We started with a nanobody set against a cupin type-2 domain-containing protein from a Dehalococcoidia bacterium, with both chains numbered sequentially rather than by an antibody scheme.

The target: MRIIRQPDVPKEEATNRAIFFGGRVFSQGFVDSNSSKFFNMAVVSFEKGARNKFHVHSSDQILYVTDGTGIVATEDQEHIVSSGTTIHVPAGEKHWHGATGNSEFAHITITSVGSTTEIL

The starting nanobody: EVQLVESGGGLVQPGGSLRLSCAASGFTFKHYFMSWVRQAPGKGLEWVSYISGLGLFTNYADSVKGRFTISRDNSKNTLYLQMNSLRAEDTASYYCARESSSSPDFDVWGQGTLVTVSS

Structure prediction before any mutation:
Amino acid sequence: MRIIRQPDVPKEEATNRAIFFGGRVFSQGFVDSNSSKFFNMAVVSFEKGARNKFHVHSSDQILYVTDGTGIVATEDQEHIVSSGTTIHVPAGEKHWHGATGNSEFAHITITSVGSTTEIL
Amino acid sequence: EVQLVESGGGLVQPGGSLRLSCAASGFTFKHYFMSWVRQAPGKGLEWVSYISGLGLFTNYADSVKGRFTISRDNSKNTLYLQMNSLRAEDTASYYCARESSSSPDFDVWGQGTLVTVSS
């Protein structure tokens, strides 16, 4: 059994990845293929106005909002989301998400081990 | 063919207001983030604002925040920039730009519309 406190995991800047736009983005990894057969789990933190681009995952993705206010969207829907909200993104669904212009935004992300991301 | 056409530029006094329009054609407008980008005489490009495909998510450069408002009407395939409390430093050519879906740059640009803020 591994017990990990979020403050003990260093934030790593992810802003330079092509998928992110509009501000600084950080990632904290908790579970990956070194510790789980099935799950990748991380916390992703967005500065105000930071977002990713439209993309798809090869696996389902679960987001759980831990802090602030953000937007999650498909091509035909845009939704404001806040702490305590779960978002299920089926594999292959084109979507994006990020912080509003007035708030930081952070969420847990869970995907399967081996999941890939394609920017569209 | 994919086109963006700006209009609404002109001469205005400091403290005045102006509304820019950008007509989009040849693509599914609501699927794209859109931006306004400006270029002052003899200067480089400065990003001004963007808006999400359905309009819920907006952001602004600090230099225009609180004075400029980006909006869109997807039924008319039109992007707008409402510019209030204009200053001399807002003098520039203003370009409508479509955000690339695959890279951090813009893949379609309009011709620009000139805004001059002067007494």
């Amino acid at each position: 059994m591994r017990i990990i406190r979020q403050p003990d995991v260093p934030k790593e800047e992810a802003t330079n990845r092509a998928i992110f736009f509009g501000g600084r983005v950080f990632s904290q990894g908790f579970v990956d293929s070194n510790s789980s057969k099935f799950f990748n789990m991380a916390v992703v933190s967005f500065e105000k106005g930071a977002r990713n681009k439209f993309h798809v995952h090869s696996s389902d993705q679960i987001l759980y909002v831990t802090d602030g206010t953000g937007i999650v969207a498909t091509e035909d829907q845009e939704h404001i989301v806040s702490s305590g909200t779960t978002i299920h993104v089926p594999a292959g669904e084109k979507h994006w998400h990020g912080a509003t212009g007035n708030s930081e935004f952070a969420h847990i992300t869970i995907t399967s081990v081996g999941s890939t991301t394609e920017i569209l | 063919e994919v086109q963006l056409v700006e209009s609404g530029g002109g001469l205005v006094q400091p403290g005045g207001s102006l509304r820019l329009s950008c007509a989009a054609s040849g693509f599914t407008f609501k699927h794209y983030f859109m931006s306004w980008v400006r270029q002052a005489p003899g200067k480089g490009l400065e990003w001004v604002s963007y808006i999400s495909g359905l309009g819920l998510f907006t952001n602004y450069a600090d230099s225009v925040k609180g004075r400029f408002t980006i909006s869109r009407d997807n039924s008319k395939n039109t992007l707008y920039l409402q510019m209030n409390s204009l200053r001399a430093e807002d003098t520039a050519s203003y370009y409508c730009a479509r955000e690339s879906s695959s890279s951090p740059d813009f893949d379609v640009w309009g011709q620009g519309t000139l805004v001059t803020v002067s007494s």

Every structure and outcome here was computed, and none was measured.

Let's see how this binder sat. Its CDR2 lay along a target strand, hydrogen bonding to E78, while its F57 rested among the target's I71, W96 and their neighbors. From CDR1, F33 touched the target's R51 and W96, and K30 paired with the target's D76. In CDR3, E99 formed salt bridges with the target's R51 and K53. Each step then altered the binder, working from the best design so far.

## Step 1: Positions 53 and 101

When G to P at position 53 and S to R at position 101 were modeled together, the complex was stabilized. In CDR2, proline traded glycine's backbone hydrogen bond to the target's E78 for packing against the target's F54. In CDR3, arginine kept serine's hydrogen bond to the target's L120 backbone, leaned on F54 and L120, and formed a salt bridge with E75.

These gains apparently outweighed losing the binder's K30 salt bridge and its F57 contact with the target's R51. We couldn't divide the credit, and both substitutions went forward.

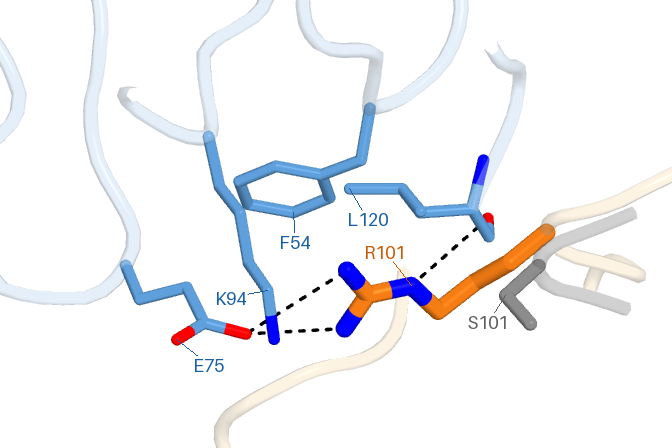
S to R at position 101 near the target's F54, E75, K94 and L120, with the old side chain gray, the new one orange and target residues blue. Dashes in these pictures mark polar contacts in a single prediction; the text counts only contacts that most of the models share.

## Step 2: Positions 57 and 100

F to Y at position 57, with S to G at position 100, was expected to weaken binding. Tyrosine kept phenylalanine's packing, added the target's W96, and hydrogen bonded to the target backbone at A99 and G101. Glycine preserved serine's backbone bond to the target's K53, though the binder's F106 left the target's F21. Extra hydrogen bonds were no guarantee, perhaps because glycine loosened CDR3, and we kept neither change.

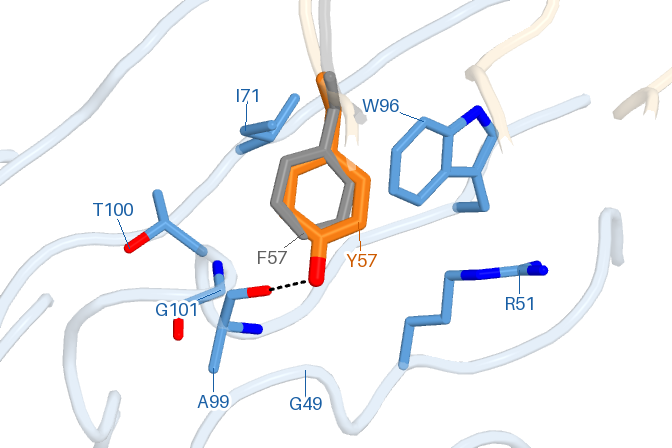
F to Y at position 57, near the target's I71, W96, A99 and G101.

## Step 3: Position 33

The variant with F to Y at position 33 was annotated as lowering predicted affinity, and was dropped. Both rings packed against the target's R51 and W96, so the contacts didn't explain it. Possibly the added hydroxyl gave up water without finding a partner.

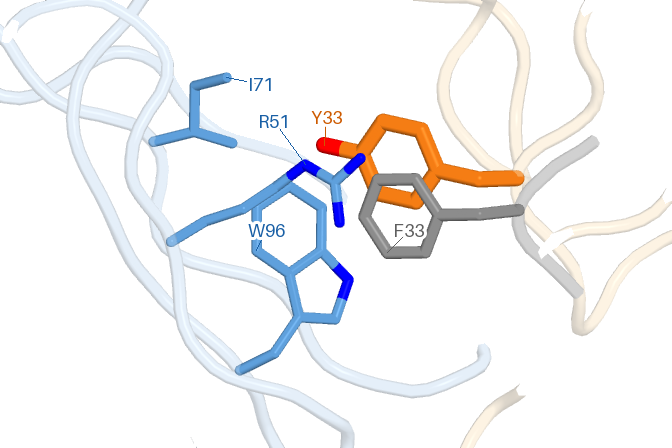
F to Y at position 33, beside the target's R51, I71 and W96.

## Step 4: Position 54

We assessed L to T at position 54, and the modeled binder underperformed the best design so far. Leucine had stretched across the target's D76, Q77 and E78. Threonine kept the backbone bond to E78 and added another hydrogen bond there, but no longer reached the other two. The broader coverage seemed worth more, and leucine stayed.

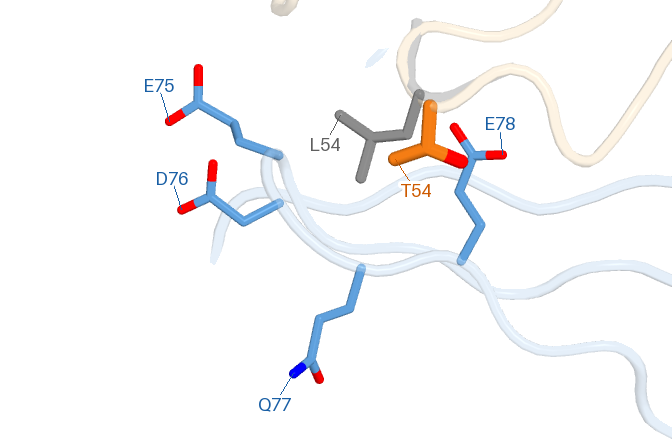
L to T at position 54, alongside the target's D76, Q77 and E78.

## Step 5: Positions 102 and 103

With S to T at position 102 and S to R at position 103, the variant was predicted to bind more strongly than the best design so far. The serine at 102 had only grazed the target's I119 and L120, whereas threonine, with its extra methyl, settled against L120. Arginine simply kept the backbone bond to the target's K53, and the binder's F106 lost touch with the target's F21. Closer packing may have helped, though neither substitution was tried alone. Both were carried forward.

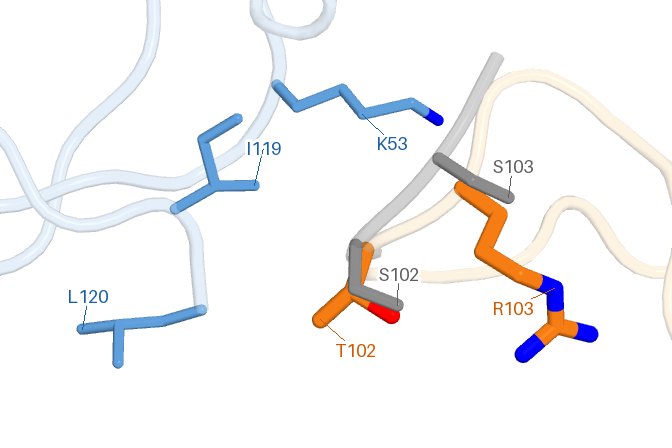
S to T at position 102 and S to R at position 103, near the target's K53, I119 and L120.

## Step 6: Positions 52 and 100

S to R at both positions 52 and 100 was computed to leave the binder far less able to bind. No reliable pose emerged, so we had only the old contacts to reason from. The binder's S52 had hydrogen bonded to the target's E78 while tucked against W96, where arginine may not have fitted. The other arginine could have been repelled by the target's K53. We discarded the pair.

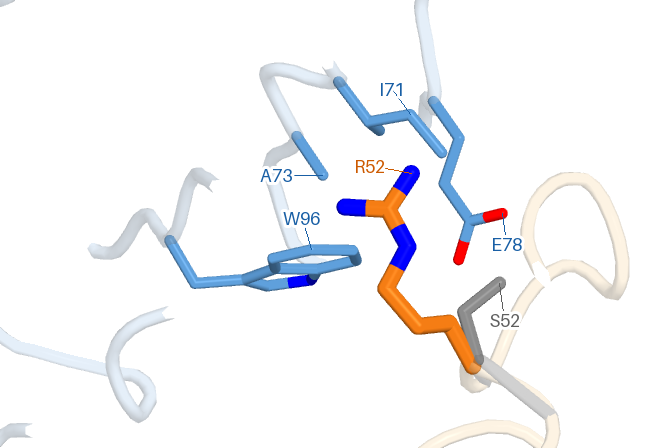
S to R at position 52, laid onto the earlier design's pose, near the target's I71, E78 and W96.

## Step 7: Positions 53 and 100

When P to R at position 53 and S to Y at position 100 were modeled, the complex was greatly destabilized, and the binder couldn't be placed with confidence. Proline had packed against the target's F54, and serine had held the target's K53 through a backbone bond. Either bulky replacement might have crowded its site, and neither was kept.

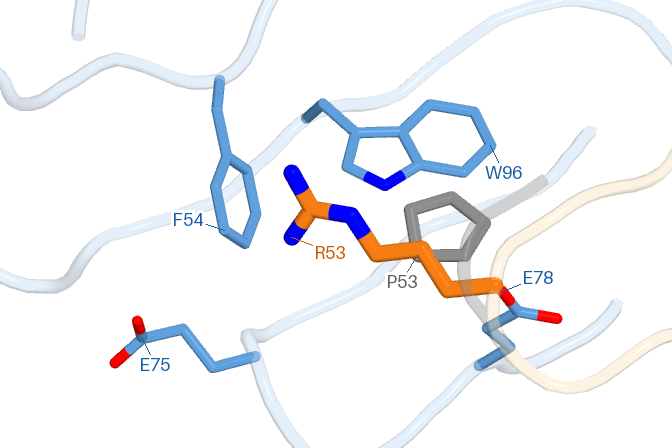
P to R at position 53, near the target's F54, E75, E78 and W96.

## Step 8: Position 52

S to Y at position 52 was expected to weaken binding sharply, and gave no dependable pose. This time the substitution stood alone, so we could pin the effect on it. The space by the target's E78 and W96 probably suited serine's small hydroxyl side chain but not a ring. Serine stayed.

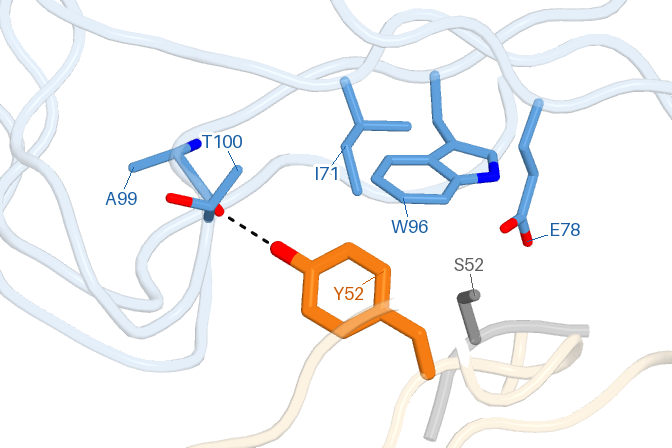
S to Y at position 52, near the target's I71, E78 and W96.

## Step 9: Position 53

P to W at position 53 was marked as greatly lowering predicted affinity, with the binder's placement left uncertain. You might imagine tryptophan stacking on the target's F54, but it probably needed more room than proline and gave up proline's hold on the loop's shape. We kept proline.

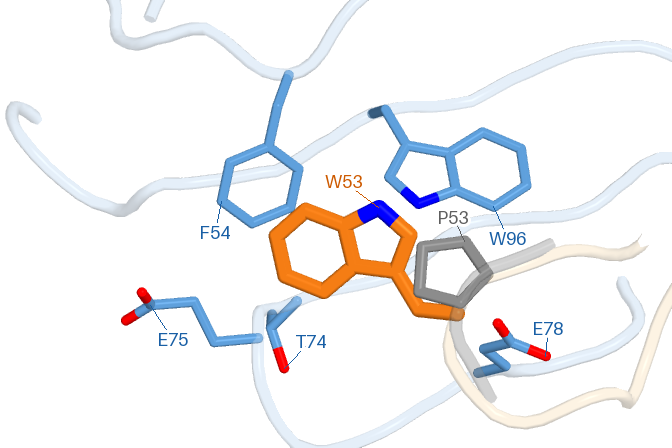
P to W at position 53, near the target's F54, E75 and W96.

## Step 10: Position 57

With F to R at position 57, the modeled binder fell far below the best design so far and had no trustworthy pose. Phenylalanine had nestled among the target's G49, R51, I71, W96, A99 and T100. A positive charge was presumably unwelcome in that largely nonpolar patch, especially beside R51, so we dropped it.

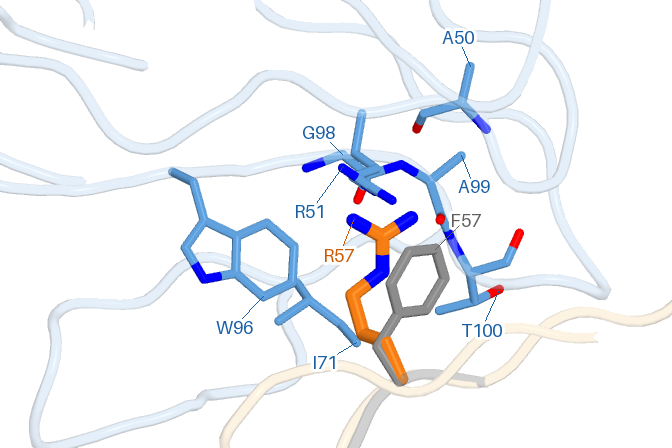
F to R at position 57, laid onto the earlier design's pose, among the target's R51, I71, W96 and A99.

## Step 11: Positions 54 and 101

For L to I at position 54 with R to L at position 101, predicted binding was far weaker than for the best design so far. Isoleucine reproduced leucine's contacts with the target's D76, Q77 and E78. At 101, however, only packing on the target's L120 survived: the E75 salt bridge, the F54 contact and the hydrogen bond to L120 all went. That made losing arginine the likelier cause, even though the binder's F106 regained the target's F21. Neither change stayed.

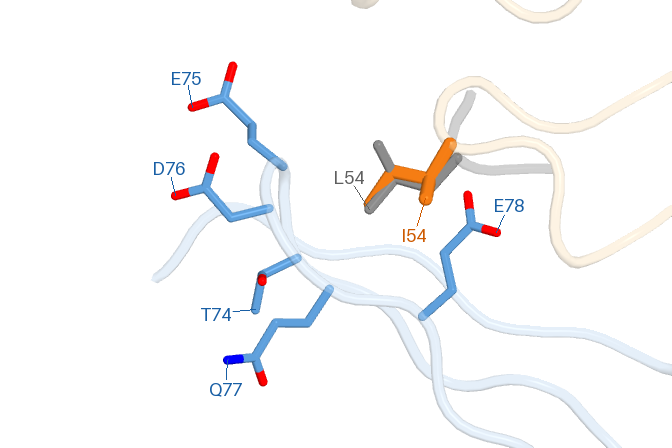
L to I at position 54, alongside the target's D76, Q77 and E78.

## Step 12: Positions 52 and 53

S to T at position 52, with P to A at position 53, was computed to leave the binder much less able to bind, and without a convincing pose. These were modest changes chemically. Threonine's methyl may have crowded the target's W96, or alanine may have lost proline's rigidity and fit against the target's F54. We set both aside.

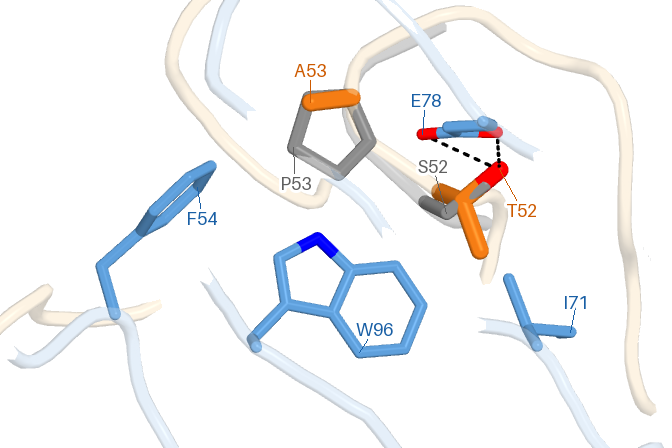
S to T at position 52 and P to A at position 53, near the target's F54, E78 and W96.

## Step 13: Positions 56 and 57

Modeling L to A at position 56 with F to R at position 57 strongly destabilized the complex and left its arrangement unresolved. Leucine had covered the target's E78, H79 and I80, which alanine would struggle to span. But this arginine had already had a similar effect alone, so we learned little about position 56 and rejected the pair.

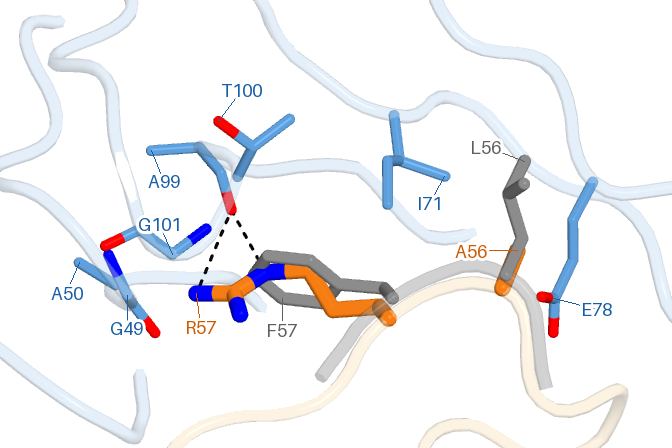
L to A at position 56 and F to R at position 57, near the target's I71, E78 and A99.

## Step 14: Position 53

P to E at position 53 was expected to weaken binding severely, and no credible pose was found. It replaced a compact ring against the target's F54 with a flexible acid that the target's nearby E78 might repel. Proline again stayed.

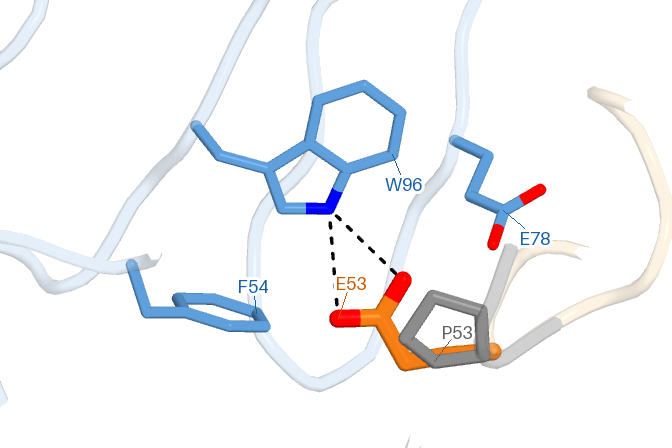
P to E at position 53, near the target's F54, E78 and W96.

## Step 15: Positions 33 and 101

The variant with F to L at position 33 and R to K at position 101 was rated far lower in predicted affinity, with no settled pose. Leucine removed the flat ring lying against the target's R51 and W96. Lysine kept the charge but may not have matched arginine's fit among the target's F54, E75 and L120. Either could have been responsible, and both were dropped.

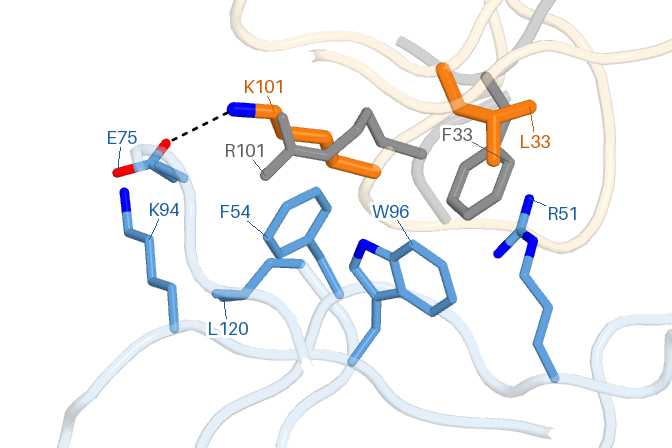
F to L at position 33 and R to K at position 101, near the target's R51, W96, F54 and E75.

## Step 16: Positions 33 and 50

We assessed F to L at position 33 with Y to R at position 50, and the modeled binder badly underperformed the best design so far, its position again unclear. Tyrosine had hydrogen bonded to the target's G49 backbone and packed against R51. Arginine would have brought a like charge to R51 just as the ring at 33 disappeared. We kept neither.

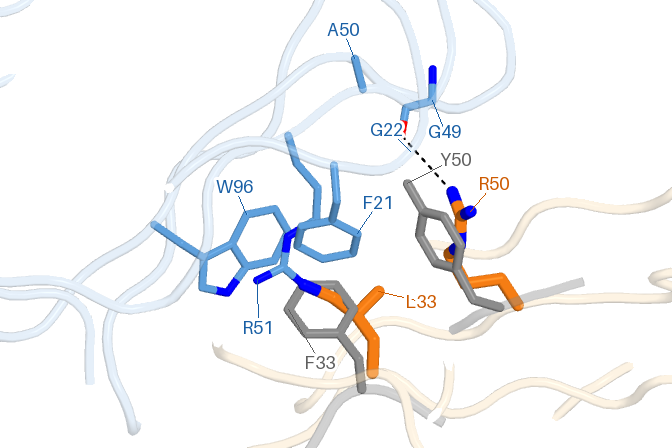
F to L at position 33 and Y to R at position 50, near the target's G49, R51 and W96.

## Step 17: Positions 33 and 99

With F to L at position 33 and E to F at position 99, the variant was predicted to bind far less strongly than the best design so far. It couldn't be reliably positioned and was discarded. Phenylalanine could not replace glutamate's salt bridges to the target's R51 and K53. But notice that all three variants with leucine at 33 had lost their pose, so that shared substitution might have been enough.

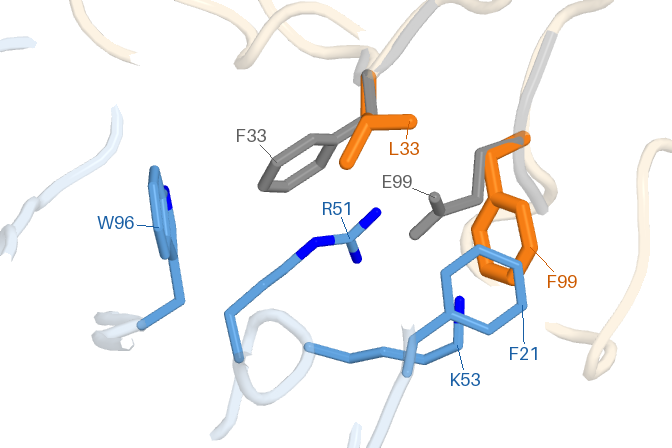
F to L at position 33 and E to F at position 99, laid onto the earlier design's pose, near the target's F21, R51, K53 and W96.

## Step 18: Position 50

Y to D at position 50 was computed to leave the binder far better able to bind. Aspartate gave up tyrosine's packing and its bond to the target's G49 backbone, and formed a salt bridge with the target's R51, which the binder's E99 released. A short acid apparently suited that arginine better than a large ring did.

The neighbors shifted too. The binder's F33, L56 and N59 gained contacts with the target's F21, I71 and G101, respectively, while its F57 left the target's A99 and its P104 left F21. This became the best design so far.

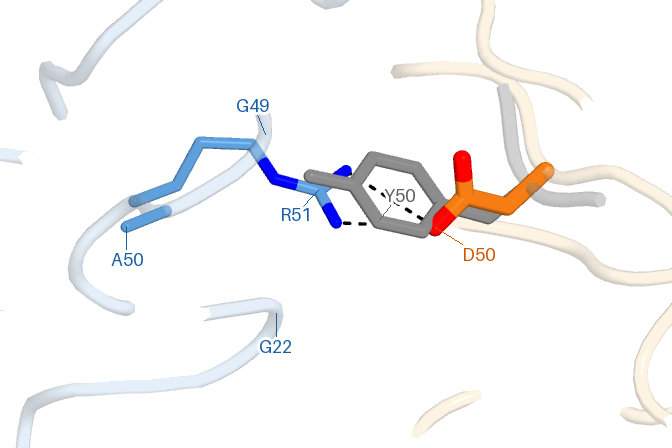
Y to D at position 50, beside the target's G49 and R51.

## Step 19: Positions 31 and 101

When H to Y at position 31 and R to E at position 101 were modeled, the complex was greatly destabilized. Tyrosine rested on the target's E75, as histidine had. Glutamate lost arginine's salt bridge to E75 and merely brushed the target's K53, I119 and L120.

The binder's E99 regained the target's R51, and its F106 regained F21, but its F33, P53 and L56 each lost a contact. The charge reversal near E75 was the likelier cause, though it wasn't isolated. We kept neither substitution.

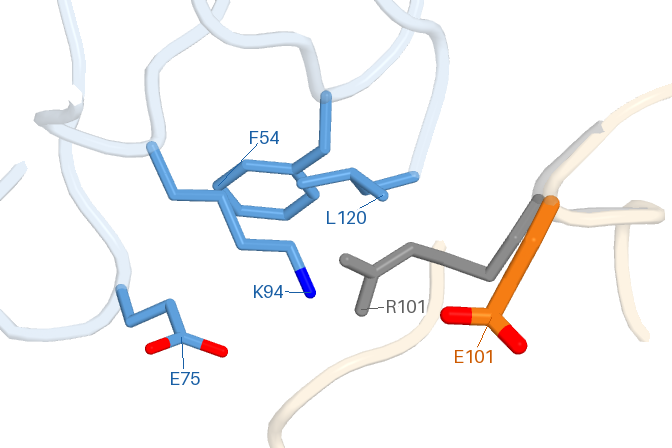
R to E at position 101, near the target's F54, E75, K94 and L120.

## The overall best design

The best design came from step 18, carrying D50, P53, R101, T102 and R103. It was predicted to bind far better than the starting nanobody, with a confidently modeled interface.

Its sequence: EVQLVESGGGLVQPGGSLRLSCAASGFTFKHYFMSWVRQAPGKGLEWVSDISPLGLFTNYADSVKGRFTISRDNSKNTLYLQMNSLRAEDTASYYCARESRTRPDFDVWGQGTLVTVSS

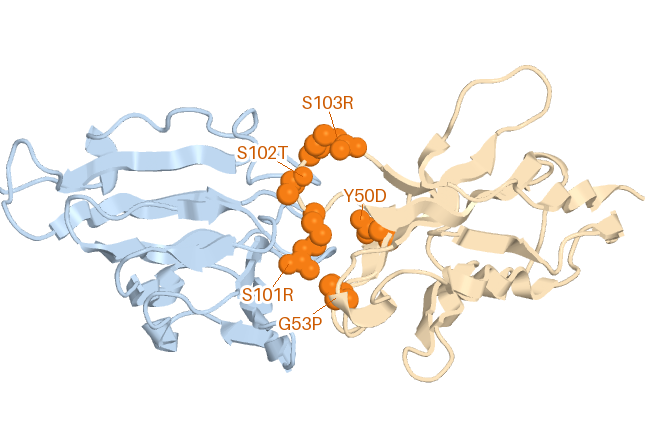
The whole final complex, with the target pale blue, the binder pale orange and side chains that differ from the start as orange spheres.

So what did this target want? The predictions favored complementary charges: an acid at binder position 50 for the target's R51, glutamate at 99 for its K53, and arginine at 101 reaching its E75, F54 and L120, despite the like charge of K94 nearby. They favored phenylalanines at binder positions 33 and 57, around the target's R51, W96 and I71. CDR2 did best with a small serine at 52, a compact proline at 53, and leucines at 54 and 56 whose backbones bonded to the target's E78. The binder's T102 and R103 were supported only as a pair.

The predictions argued against bulk at binder positions 52 and 53, an acid at 53, a positive charge at 57, a shorter polar residue at 54, and an added hydroxyl at 33. Every variant that gave up the ring at 33 or the arginine at 101 also fared much worse in the models, although each carried a second substitution.